Student: The target is a Photosynthesis system II assembly factor Ycf48/Hcf136-like domain-containing protein from land plants.

Target sequence: MGWRADGGLWLLVRGGGLFLSKGTGIVEDFEEALVQSRGFGILDVGYRSKDEAWAAGGSGVLLKTTKGGKTWVHDRAADNIPGNLYSVKFIGDNQGFVLGNDGVLLRYVG

Starting nanobody, numbered sequentially: QVQLVESGGGLVQAGGSLRLACIASGRTSSIRAMAWFRQAPGKEREFVAAIILEVGITYYGESVKGRFTISRDNAKNTVYLQMNRLKPEDTAVYFCAAESSGFVLVPRPGSYAFWGQGTQVTVSS

Computed backbone of the complex, before any changes:
């Protein structure tokens, strides 16, 4: 689980589903995010800003949101990477990494 | 909708220098990274150097570290490859590549969507 940049929460459940808190205060309710990951689970989420975040998952799944987690679209950067992408980290708003199996390292470029 | 044109290739003696340029045109504001790859006859395309345009961070292949330098112009639509202390093993067609996605696997040719036609560099002994 982790913090969104707006102060809300995200969680991953067994089976790879992504859930977002409905608010940013006392967290009582979550709703499932609609992610199209081809049946592969989401393994990590990294927020760059309140609106932009990236979700990484099995079999080269890499998704981007520009709406704070409300919609997620596939990104070509991981096309033809067969292994799992298991970590997404941002340092500030202009450095970031996606880590995967077999030494795969994607670098944020803008 | 990005076009890349390389220039500066040619014939040079071992120990000499060349400077390649790659000029981007079209939707150049969308370009996030630019790179050089090279291909010798019968060999696979090899990563040479890359630059992340916004921040200026550079990467180099092991075989060229300390000899080659990638740089960019102020408008960030042209990159240069300064090649010093050239060896016969540097003989290849040099390709410029560019990517507009937010992430790149830097040494992988498949991470780059746009490619130039290539420029021949020949280093004689």
């Amino acid at each position: 689980m982790g913090w969104r940049a707006d102060g809300g929460l995200w969680l991953l459940v067994r089976g790879g589903g992504l859930f977002l808190s409905k608010g940013t205060g006392i967290v009582e309710d979550f709703e499932e995010a609609l992610v199209q990951s081809r049946g592969f689970g989401i393994l990590d989420v990294g927020y760059r800003s309140k609106d932009e975040a990236w979700a990484a998952g099995g079999s080269g799944v890499l998704l981007k949101t520009t709406k704070g987690g409300k919609t997620w679209v596939h990104d070509r950067a991981a096309d033809n990477i067969p292994g799992n992408l298991y970590s997404v980290k941002f340092i500030g708003d202009n450095q970031g990494f996606v880590l995967g199996n077999d030494g795969v390292l994607l670098r944020y470029v803008g | 909708q990005v076009q890349l044109v390389e220039s500066g290739g040619g014939l040079v003696q071992a120990g000499g220098s060349l400077r390649l340029a790659c000029i981007a045109s079209g939707r150049t504001s969308s370009i996030r990274a630019m790179a050089w790859f090279r291909q010798a006859p019968g060999k696979e395309r090899e990563f040479v150097a890359a630059i992340i345009l916004e921040v200026g961070i550079t990467y180099y292949g092991e075989s060229v570290k300390g000899r080659f330098t990638i740089s960019r112009d102020n408008a960030k639509n042209t990159v240069y490859l300064q090649m010093n202390r050239l060896k016969p093993e540097d003989t290849a067609v040099y390709f410029c590549a560019a990517e507009s996605s937010g992430f790149v696997l830097v040494p992988r040719p498949g991470s780059y969507a746009f490619w130039g036609q290539g420029t021949q560099v020949t280093v004689s002994s």

Tutor: All structures here are computed, and every verdict rests on predicted interface scores, not measured affinity.

Student: The first trial swaps Y59->Q in the binder's CDR2, and F103->M and V104->Y in CDR3. What do the originals touch?

Tutor: Y59 hydrogen-bonds to target R107, V104 pairs with that residue's backbone, and F103 nestles among target W54, F90, G96, F97, V98 and L106 through Y108. The variant is far inferior by the score and has no reliable pose. Disturbing F103's largely hydrophobic pocket is a plausible cause, but no swap is isolated.

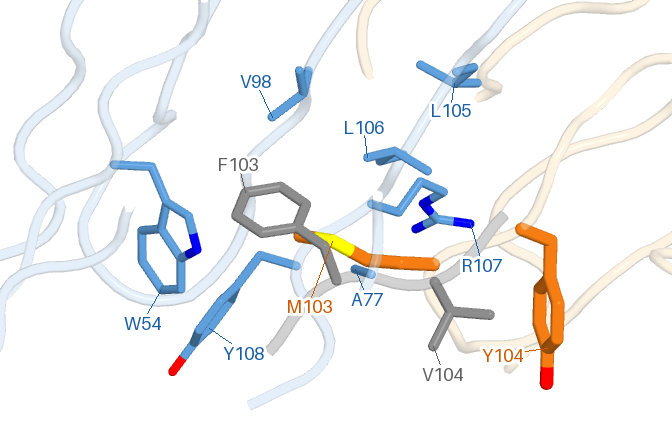
F103->M and V104->Y near target W54, V98 and R107, with old side chains gray, new ones orange and target residues blue. These views use one predicted model apiece and draw its polar contacts as dashes; some don't hold up in repeat predictions, and the text doesn't count them.

Student: What about Y59->D, L105->F and S111->V?

Tutor: Besides Y59's contact with target R107, binder L105 rests on target L106, and S111's backbone hydrogen-bonds to target R76. Predicted affinity decreases sharply. With no trustworthy pose, the blame can't be divided.

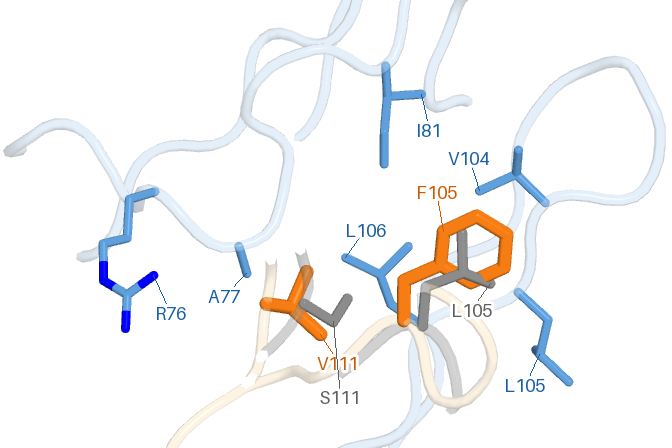
L105->F and S111->V near target R76, I81 and L106.

Student: And F103->W alone?

Tutor: F103 fills the pocket beside target W54 and Y108. This swap is expected to hurt. Tryptophan keeps those contacts and adds target A77, but binder S101, G110 and S111 lose hydrogen bonds to target D75 and R76. The larger ring may push the loop out of place.

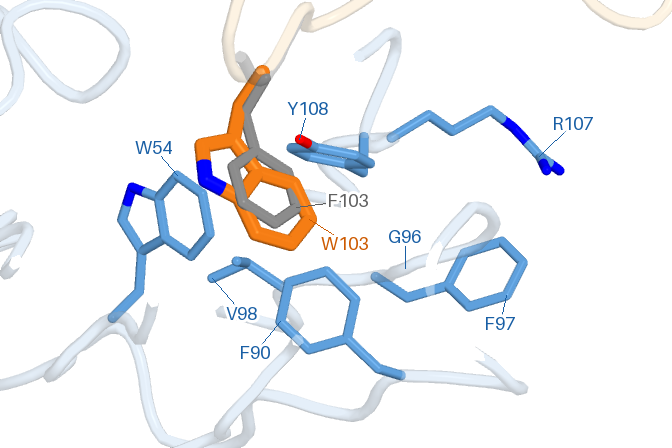
F103->W among target W54, F90, V98 and Y108.

Student: How does R32->G in CDR1 fare?

Tutor: R32 lies against target V109 and G110. The score is essentially unchanged, so the parent sequence stays. Glycine only grazes V109; binder G102 gains a backbone bond to target G110, while S101 and S111 lose their hydrogen bonds. The arginine seems dispensable.

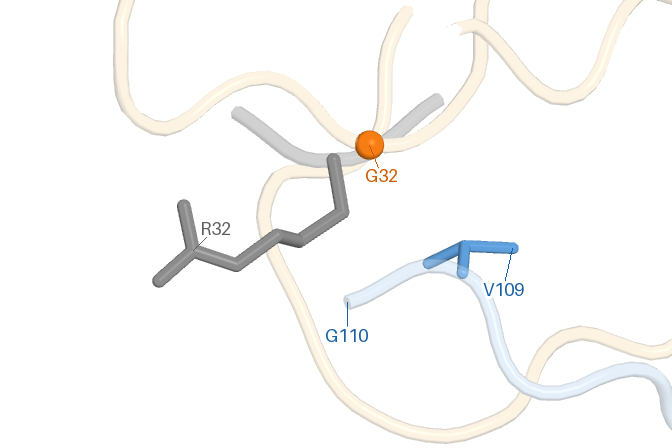
R32->G beside target V109 and G110.

Student: Next come S101->R and G102->I, both in CDR3.

Tutor: S101 hydrogen-bonds to target D75, and G102 pairs backbones with target V109. The swaps are predicted to destabilize the complex severely, leaving no dependable pose. Two bulky residues just before binder F103 might crowd its approach.

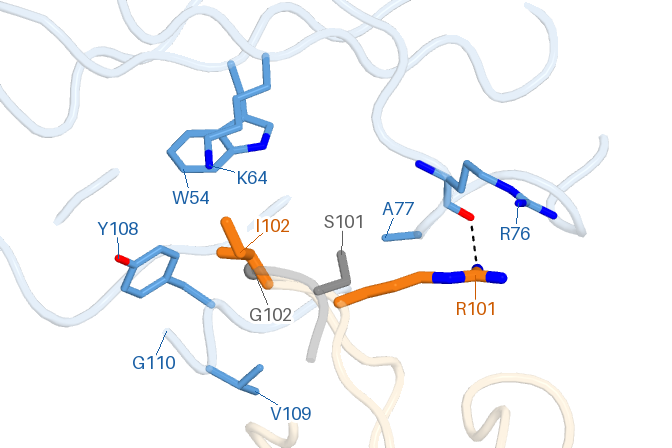
S101->R and G102->I near target W54, K64, R76 and V109.

Student: What does F103->I do?

Tutor: It replaces the ring lying among target W54, F90 and Y108. Predicted affinity decreases steeply, and no convincing pose remains. Isoleucine is hydrophobic too, so the pocket probably also needs phenylalanine's flat shape and reach.

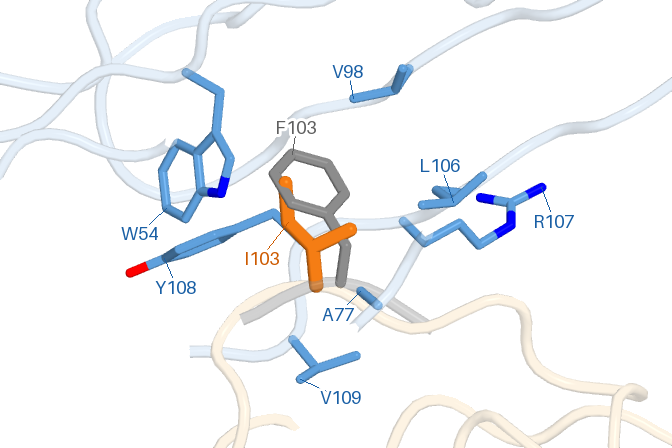
F103->I near target W54, V98 and Y108.

Student: How about Y59->W with R108->K?

Tutor: Y59 contacts target R107, while binder R108 touches target I81 and hydrogen-bonds to the backbones of A77 and D79. Predicted affinity holds about level, and neither swap is kept. W59 still leans on R107, K108 finds no lasting contact, and binder L105 picks up target I81 and L105. The original hydrogen bonds appear inessential.

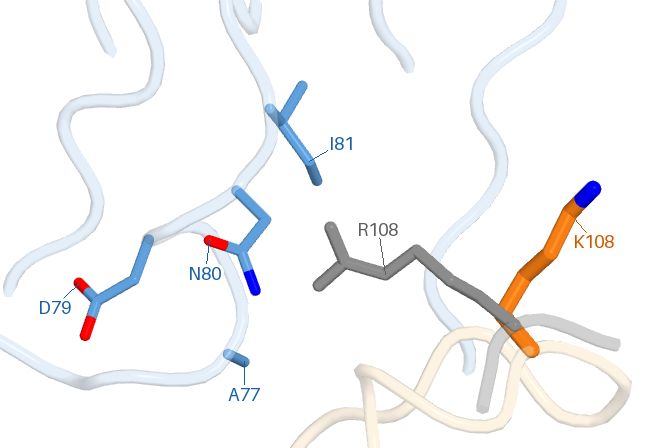
R108->K near target A77, D79 and I81.

Student: Now R32->K, G102->D and L105->G.

Tutor: R32 touches target V109 and G110, G102 pairs with V109's backbone, and binder L105 touches target L106. This variant is superior by the score and becomes the parent sequence. D102 forms a salt bridge with target K64, packs against W54, Y108 and G110, and bonds to the backbones of V109 and G110. K32 retains target V109, G105 makes little contact, and binder G110 gains a hydrogen bond to target N80. A few contacts go, including S101's bond to target D75. An acid meeting a lysine is the likeliest benefit, though it isn't isolated.

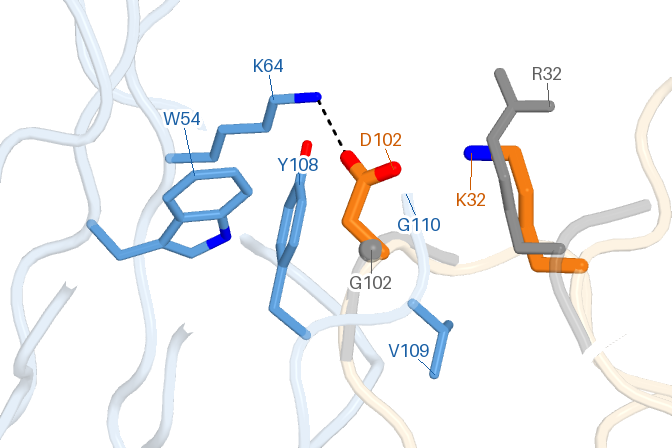
G102->D and R32->K near target W54, K64, Y108 and V109.

Student: From that parent sequence, what about E99->F, D102->E and F103->Y?

Tutor: E99 and D102 form salt bridges with target R76 and K64, respectively, and F103 occupies the pocket. The combination is expected to hurt badly and yields no credible pose. Removing one charge, extending another and putting a hydroxyl in a greasy pocket could each contribute.

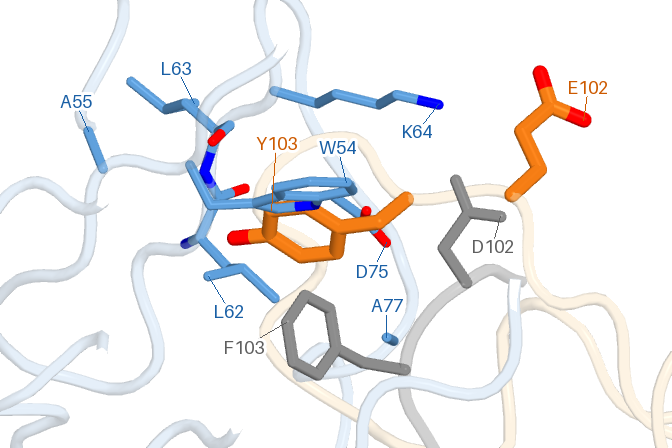
F103->Y and D102->E, laid onto the earlier design's pose, near target W54, K64 and D75.

Student: And E54->S in CDR2, with V104->I and R108->P?

Tutor: Binder E54 grazes target G110, V104 pairs with target R107 and touches V109, and R108 now only brushes target N80, I81 and V104. Predicted affinity decreases. I104 preserves valine's contacts, S54 grazes target V109, and P108 has no steady partner. Binder V106 gains a backbone bond to target L105, while the bond to target N80 disappears. Proline may reshape the loop, but the contacts give no clear explanation.

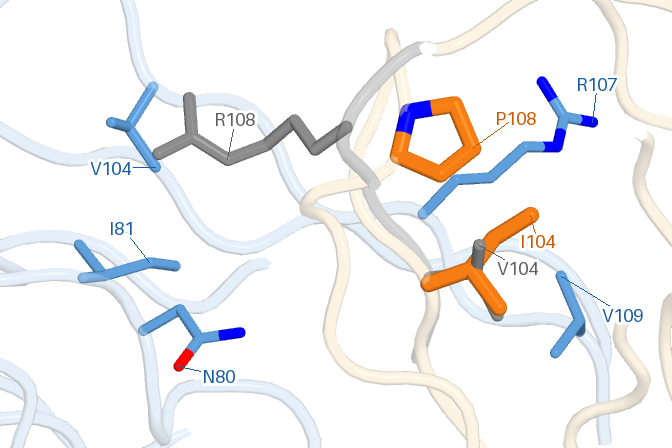
V104->I and R108->P near target I81, R107 and V109.

Student: What comes of K32->R, I57->S and G105->I?

Tutor: K32 touches target V109, I57 in CDR2 has no regular partner, and G105 skims target L105 and L106. The set is expected neither to help nor to hurt, and isn't kept. R32 regains target G110, I105 reaches target I81 and L106, and S57 stays unengaged. Binder D102's packing on target G110 and the bond to target N80 are lost, perhaps offsetting those gains.

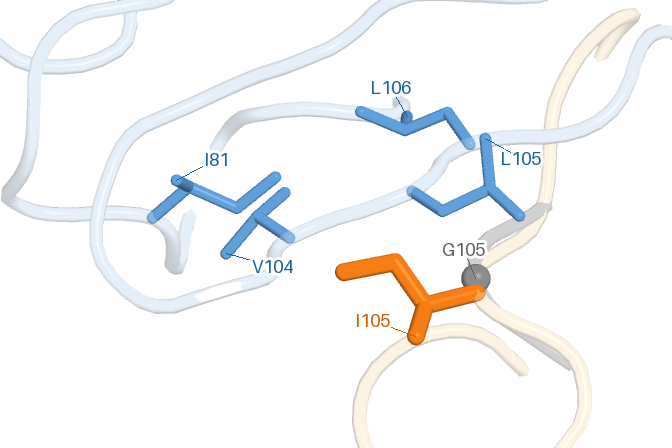
G105->I near target I81, V104 and L106.

Student: Take S101->A, R108->S and G110->P.

Tutor: S101 rests against target A77, R108 makes only glancing contacts, and binder G110's backbone bonds to target N80. The result is much inferior by the score. A101 just brushes target R76 and V109, S108 holds nothing, and P110 loses the bond, although binder Y59 regains one to target R107. Proline lacks a backbone NH and restricts bending, so it may distort CDR3.

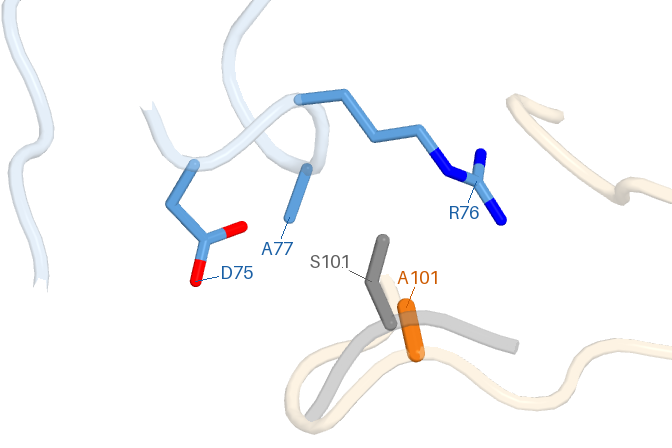
S101->A near target D75, R76 and A77.

Student: What about Y59->E, F103->Y and G105->H?

Tutor: Y59 lies on target R107, F103 sits in the pocket, and G105 hardly meets target L105 and L106. These swaps are predicted to destabilize the complex greatly, and the pose is uncertain. Tyrosine at 103 is again suspect, though again it has company.

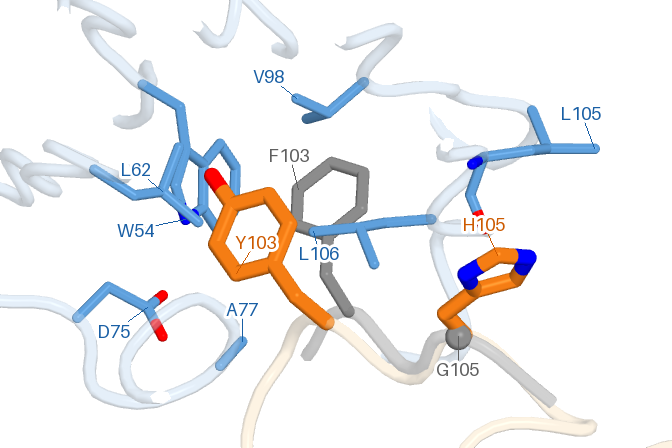
F103->Y and G105->H, laid onto the earlier design's pose, near target W54, V98 and L106.

Student: How do I57->S and E99->D fare together?

Tutor: I57 has no steady contact, and E99 forms the salt bridge with target R76. Predicted affinity increases, and both swaps enter the parent sequence. S57 remains unengaged and D99 keeps the bridge, so the contacts don't explain the gain. Since I57->S also appeared in a neutral trial, the shorter acid may be responsible, but that is inference.

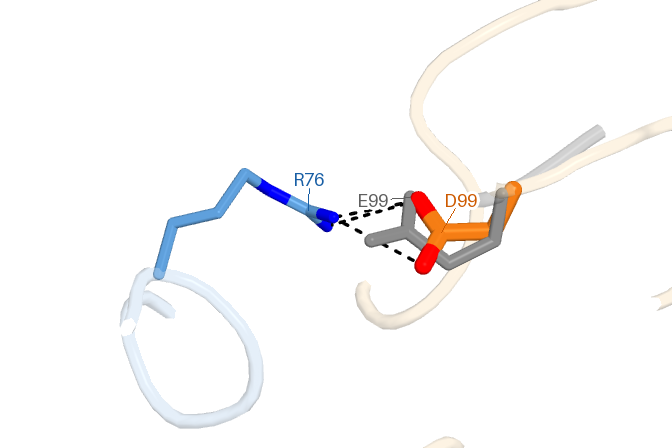
E99->D beside target R76.

Student: Next are F103->M, V104->I and S111->R.

Tutor: F103 holds the pocket, binder V104 lies along target R107 and V109, and S111 grazes target A77 and L106. Predicted affinity decreases drastically, with no reliable pose. I104 kept its contacts earlier, which points toward the flexible methionine or the bulky arginine.

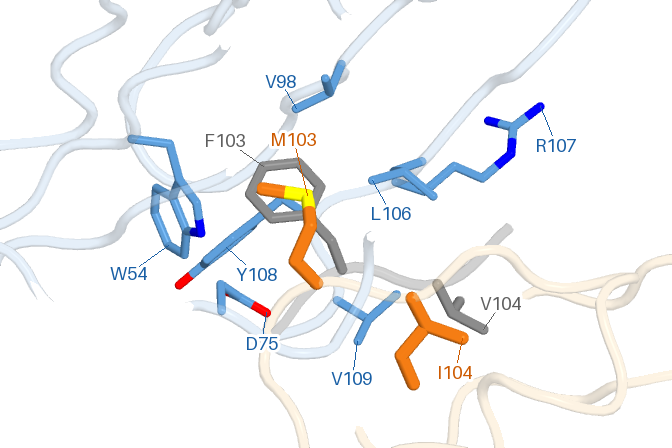
F103->M and V104->I near target W54, R107 and V109.

Student: And K32->A, D99->N and G105->R?

Tutor: K32 touches target V109, D99 pairs with target R76, and G105 skims target L105 and L106. This trial is expected to hurt considerably. A32 keeps V109 and R105 reaches target I81, V104 and L106, but neutral N99 loses the salt bridge. The bond to target N80 and binder D102's packing on target G110 also go. Both vanished in a neutral trial too, so the lost acid or added positive charge seems likelier to matter.

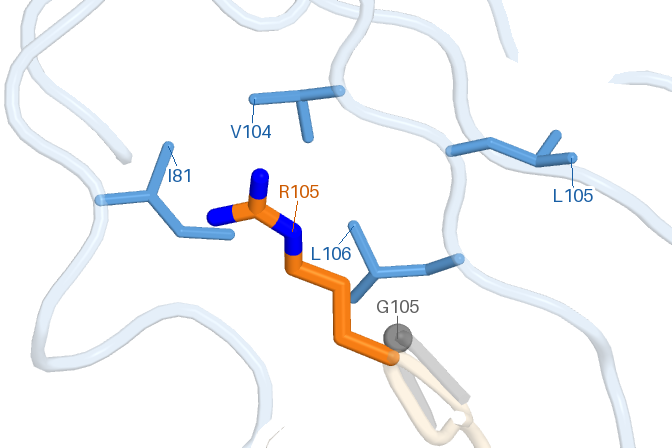
G105->R near target I81, V104 and L106.

Student: What happens with D102->Q, Y112->D and A113->G?

Tutor: Binder D102 bridges to target K64, despite the like charge of target D75 nearby. Y112 has no lasting contact, and A113 grazes target R76. The variant is far inferior by the score and lacks a trustworthy pose. Glutamine cannot form the salt bridge, but glycine worked here without one, so changes to the loop's base may matter too.

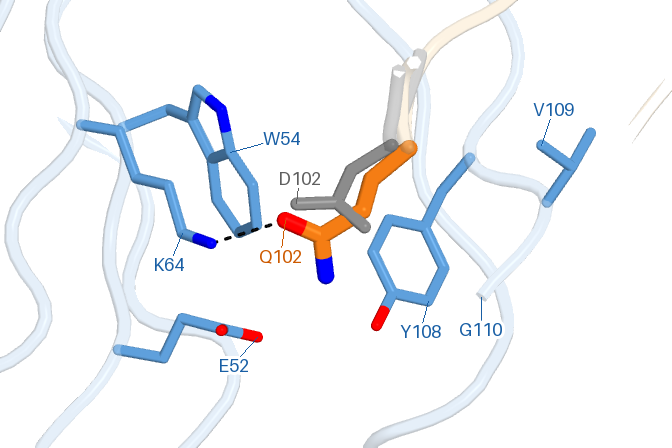
D102->Q near target W54, K64 and Y108.

Student: How about D102->L with F103->L?

Tutor: Binder D102 engages target K64 and the backbones of V109 and G110, while F103 fills the pocket. The pair is predicted to destabilize the complex substantially. L102 loses the salt bridge and the bond to target G110. L103 touches only target W54 and Y108, missing F90, F97 and V98. The leucines apparently supply neither the charge nor the depth.

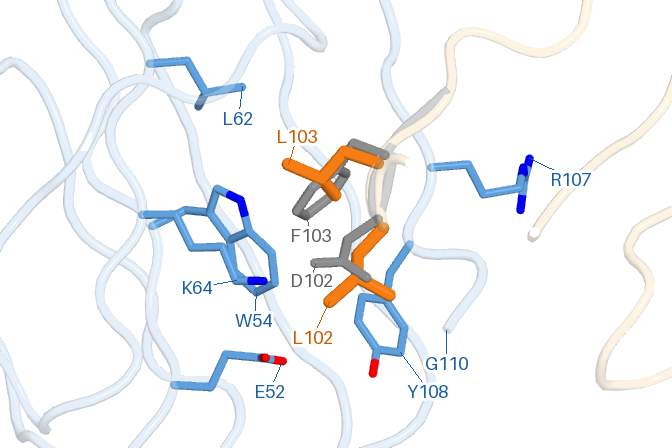
D102->L and F103->L near target W54, K64 and Y108.

Student: And R108->I alone?

Tutor: In this parent sequence, R108 packs against target V104. The swap is predicted to stabilize the complex and is kept. I108 touches both target I81 and V104, although binder G110 loses its bond to target N80. A branched hydrocarbon probably suits this nonpolar patch better than a long, charged side chain.

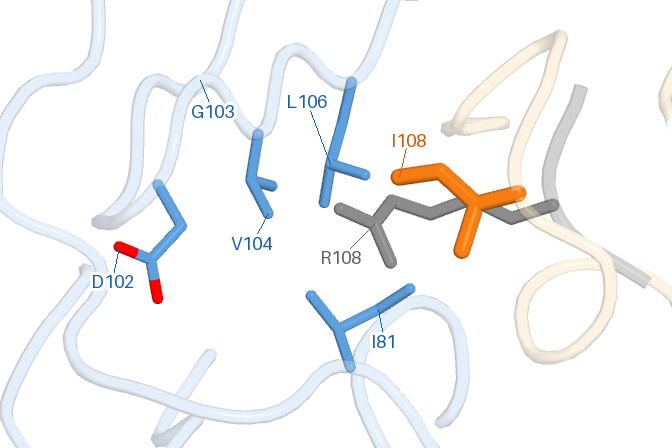
R108->I near target I81, V104 and L106.

Student: Which design is best overall?

Tutor: The one carrying R32->K, I57->S, E99->D, G102->D, L105->G and R108->I. It is far superior to the start by the score, with a confidently predicted interface.

Final sequence: QVQLVESGGGLVQAGGSLRLACIASGRTSSIKAMAWFRQAPGKEREFVAAIILEVGSTYYGESVKGRFTISRDNAKNTVYLQMNRLKPEDTAVYFCAADSSDFVGVPIPGSYAFWGQGTQVTVSS

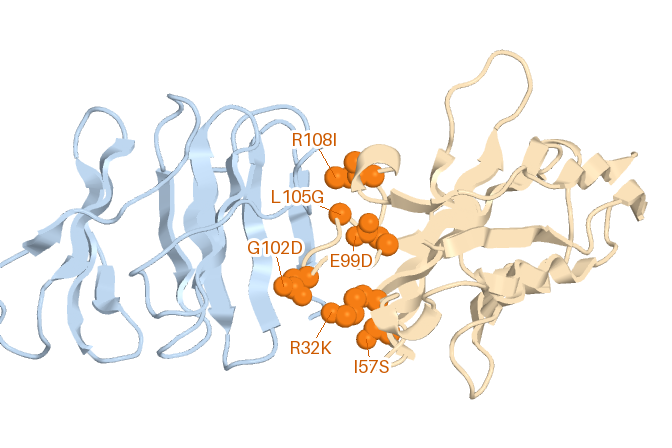
The whole final complex, with the target pale blue, the binder pale orange and side chains that differ from the start as orange spheres.

Student: So what does this target want from a binder?

Tutor: The predictions favor a CDR3 that pairs backbones with the target's end segment, through binder positions 102 and 104, and sets F103 among target W54, F90, F97, V98 and Y108. Alone, tryptophan there is inferior by the score and isoleucine far inferior; methionine, tyrosine and leucine appear only in combinations that fare poorly.

They also favor aspartate at binder 102, facing target K64, and isoleucine at 108, against target I81 and V104. An acid at 99, near target R76, looks useful, although that salt bridge is not among the final model's main contacts. Binder K32, I52 and V104 cover target V109, S101 rests on target A77, and an aromatic residue at 59 lies against target R107. Positions 32 and 105 seem more forgiving.

The predictions argue against replacing F103 and, less certainly because those swaps come in groups, against removing either acid or putting proline at binder 108 or 110.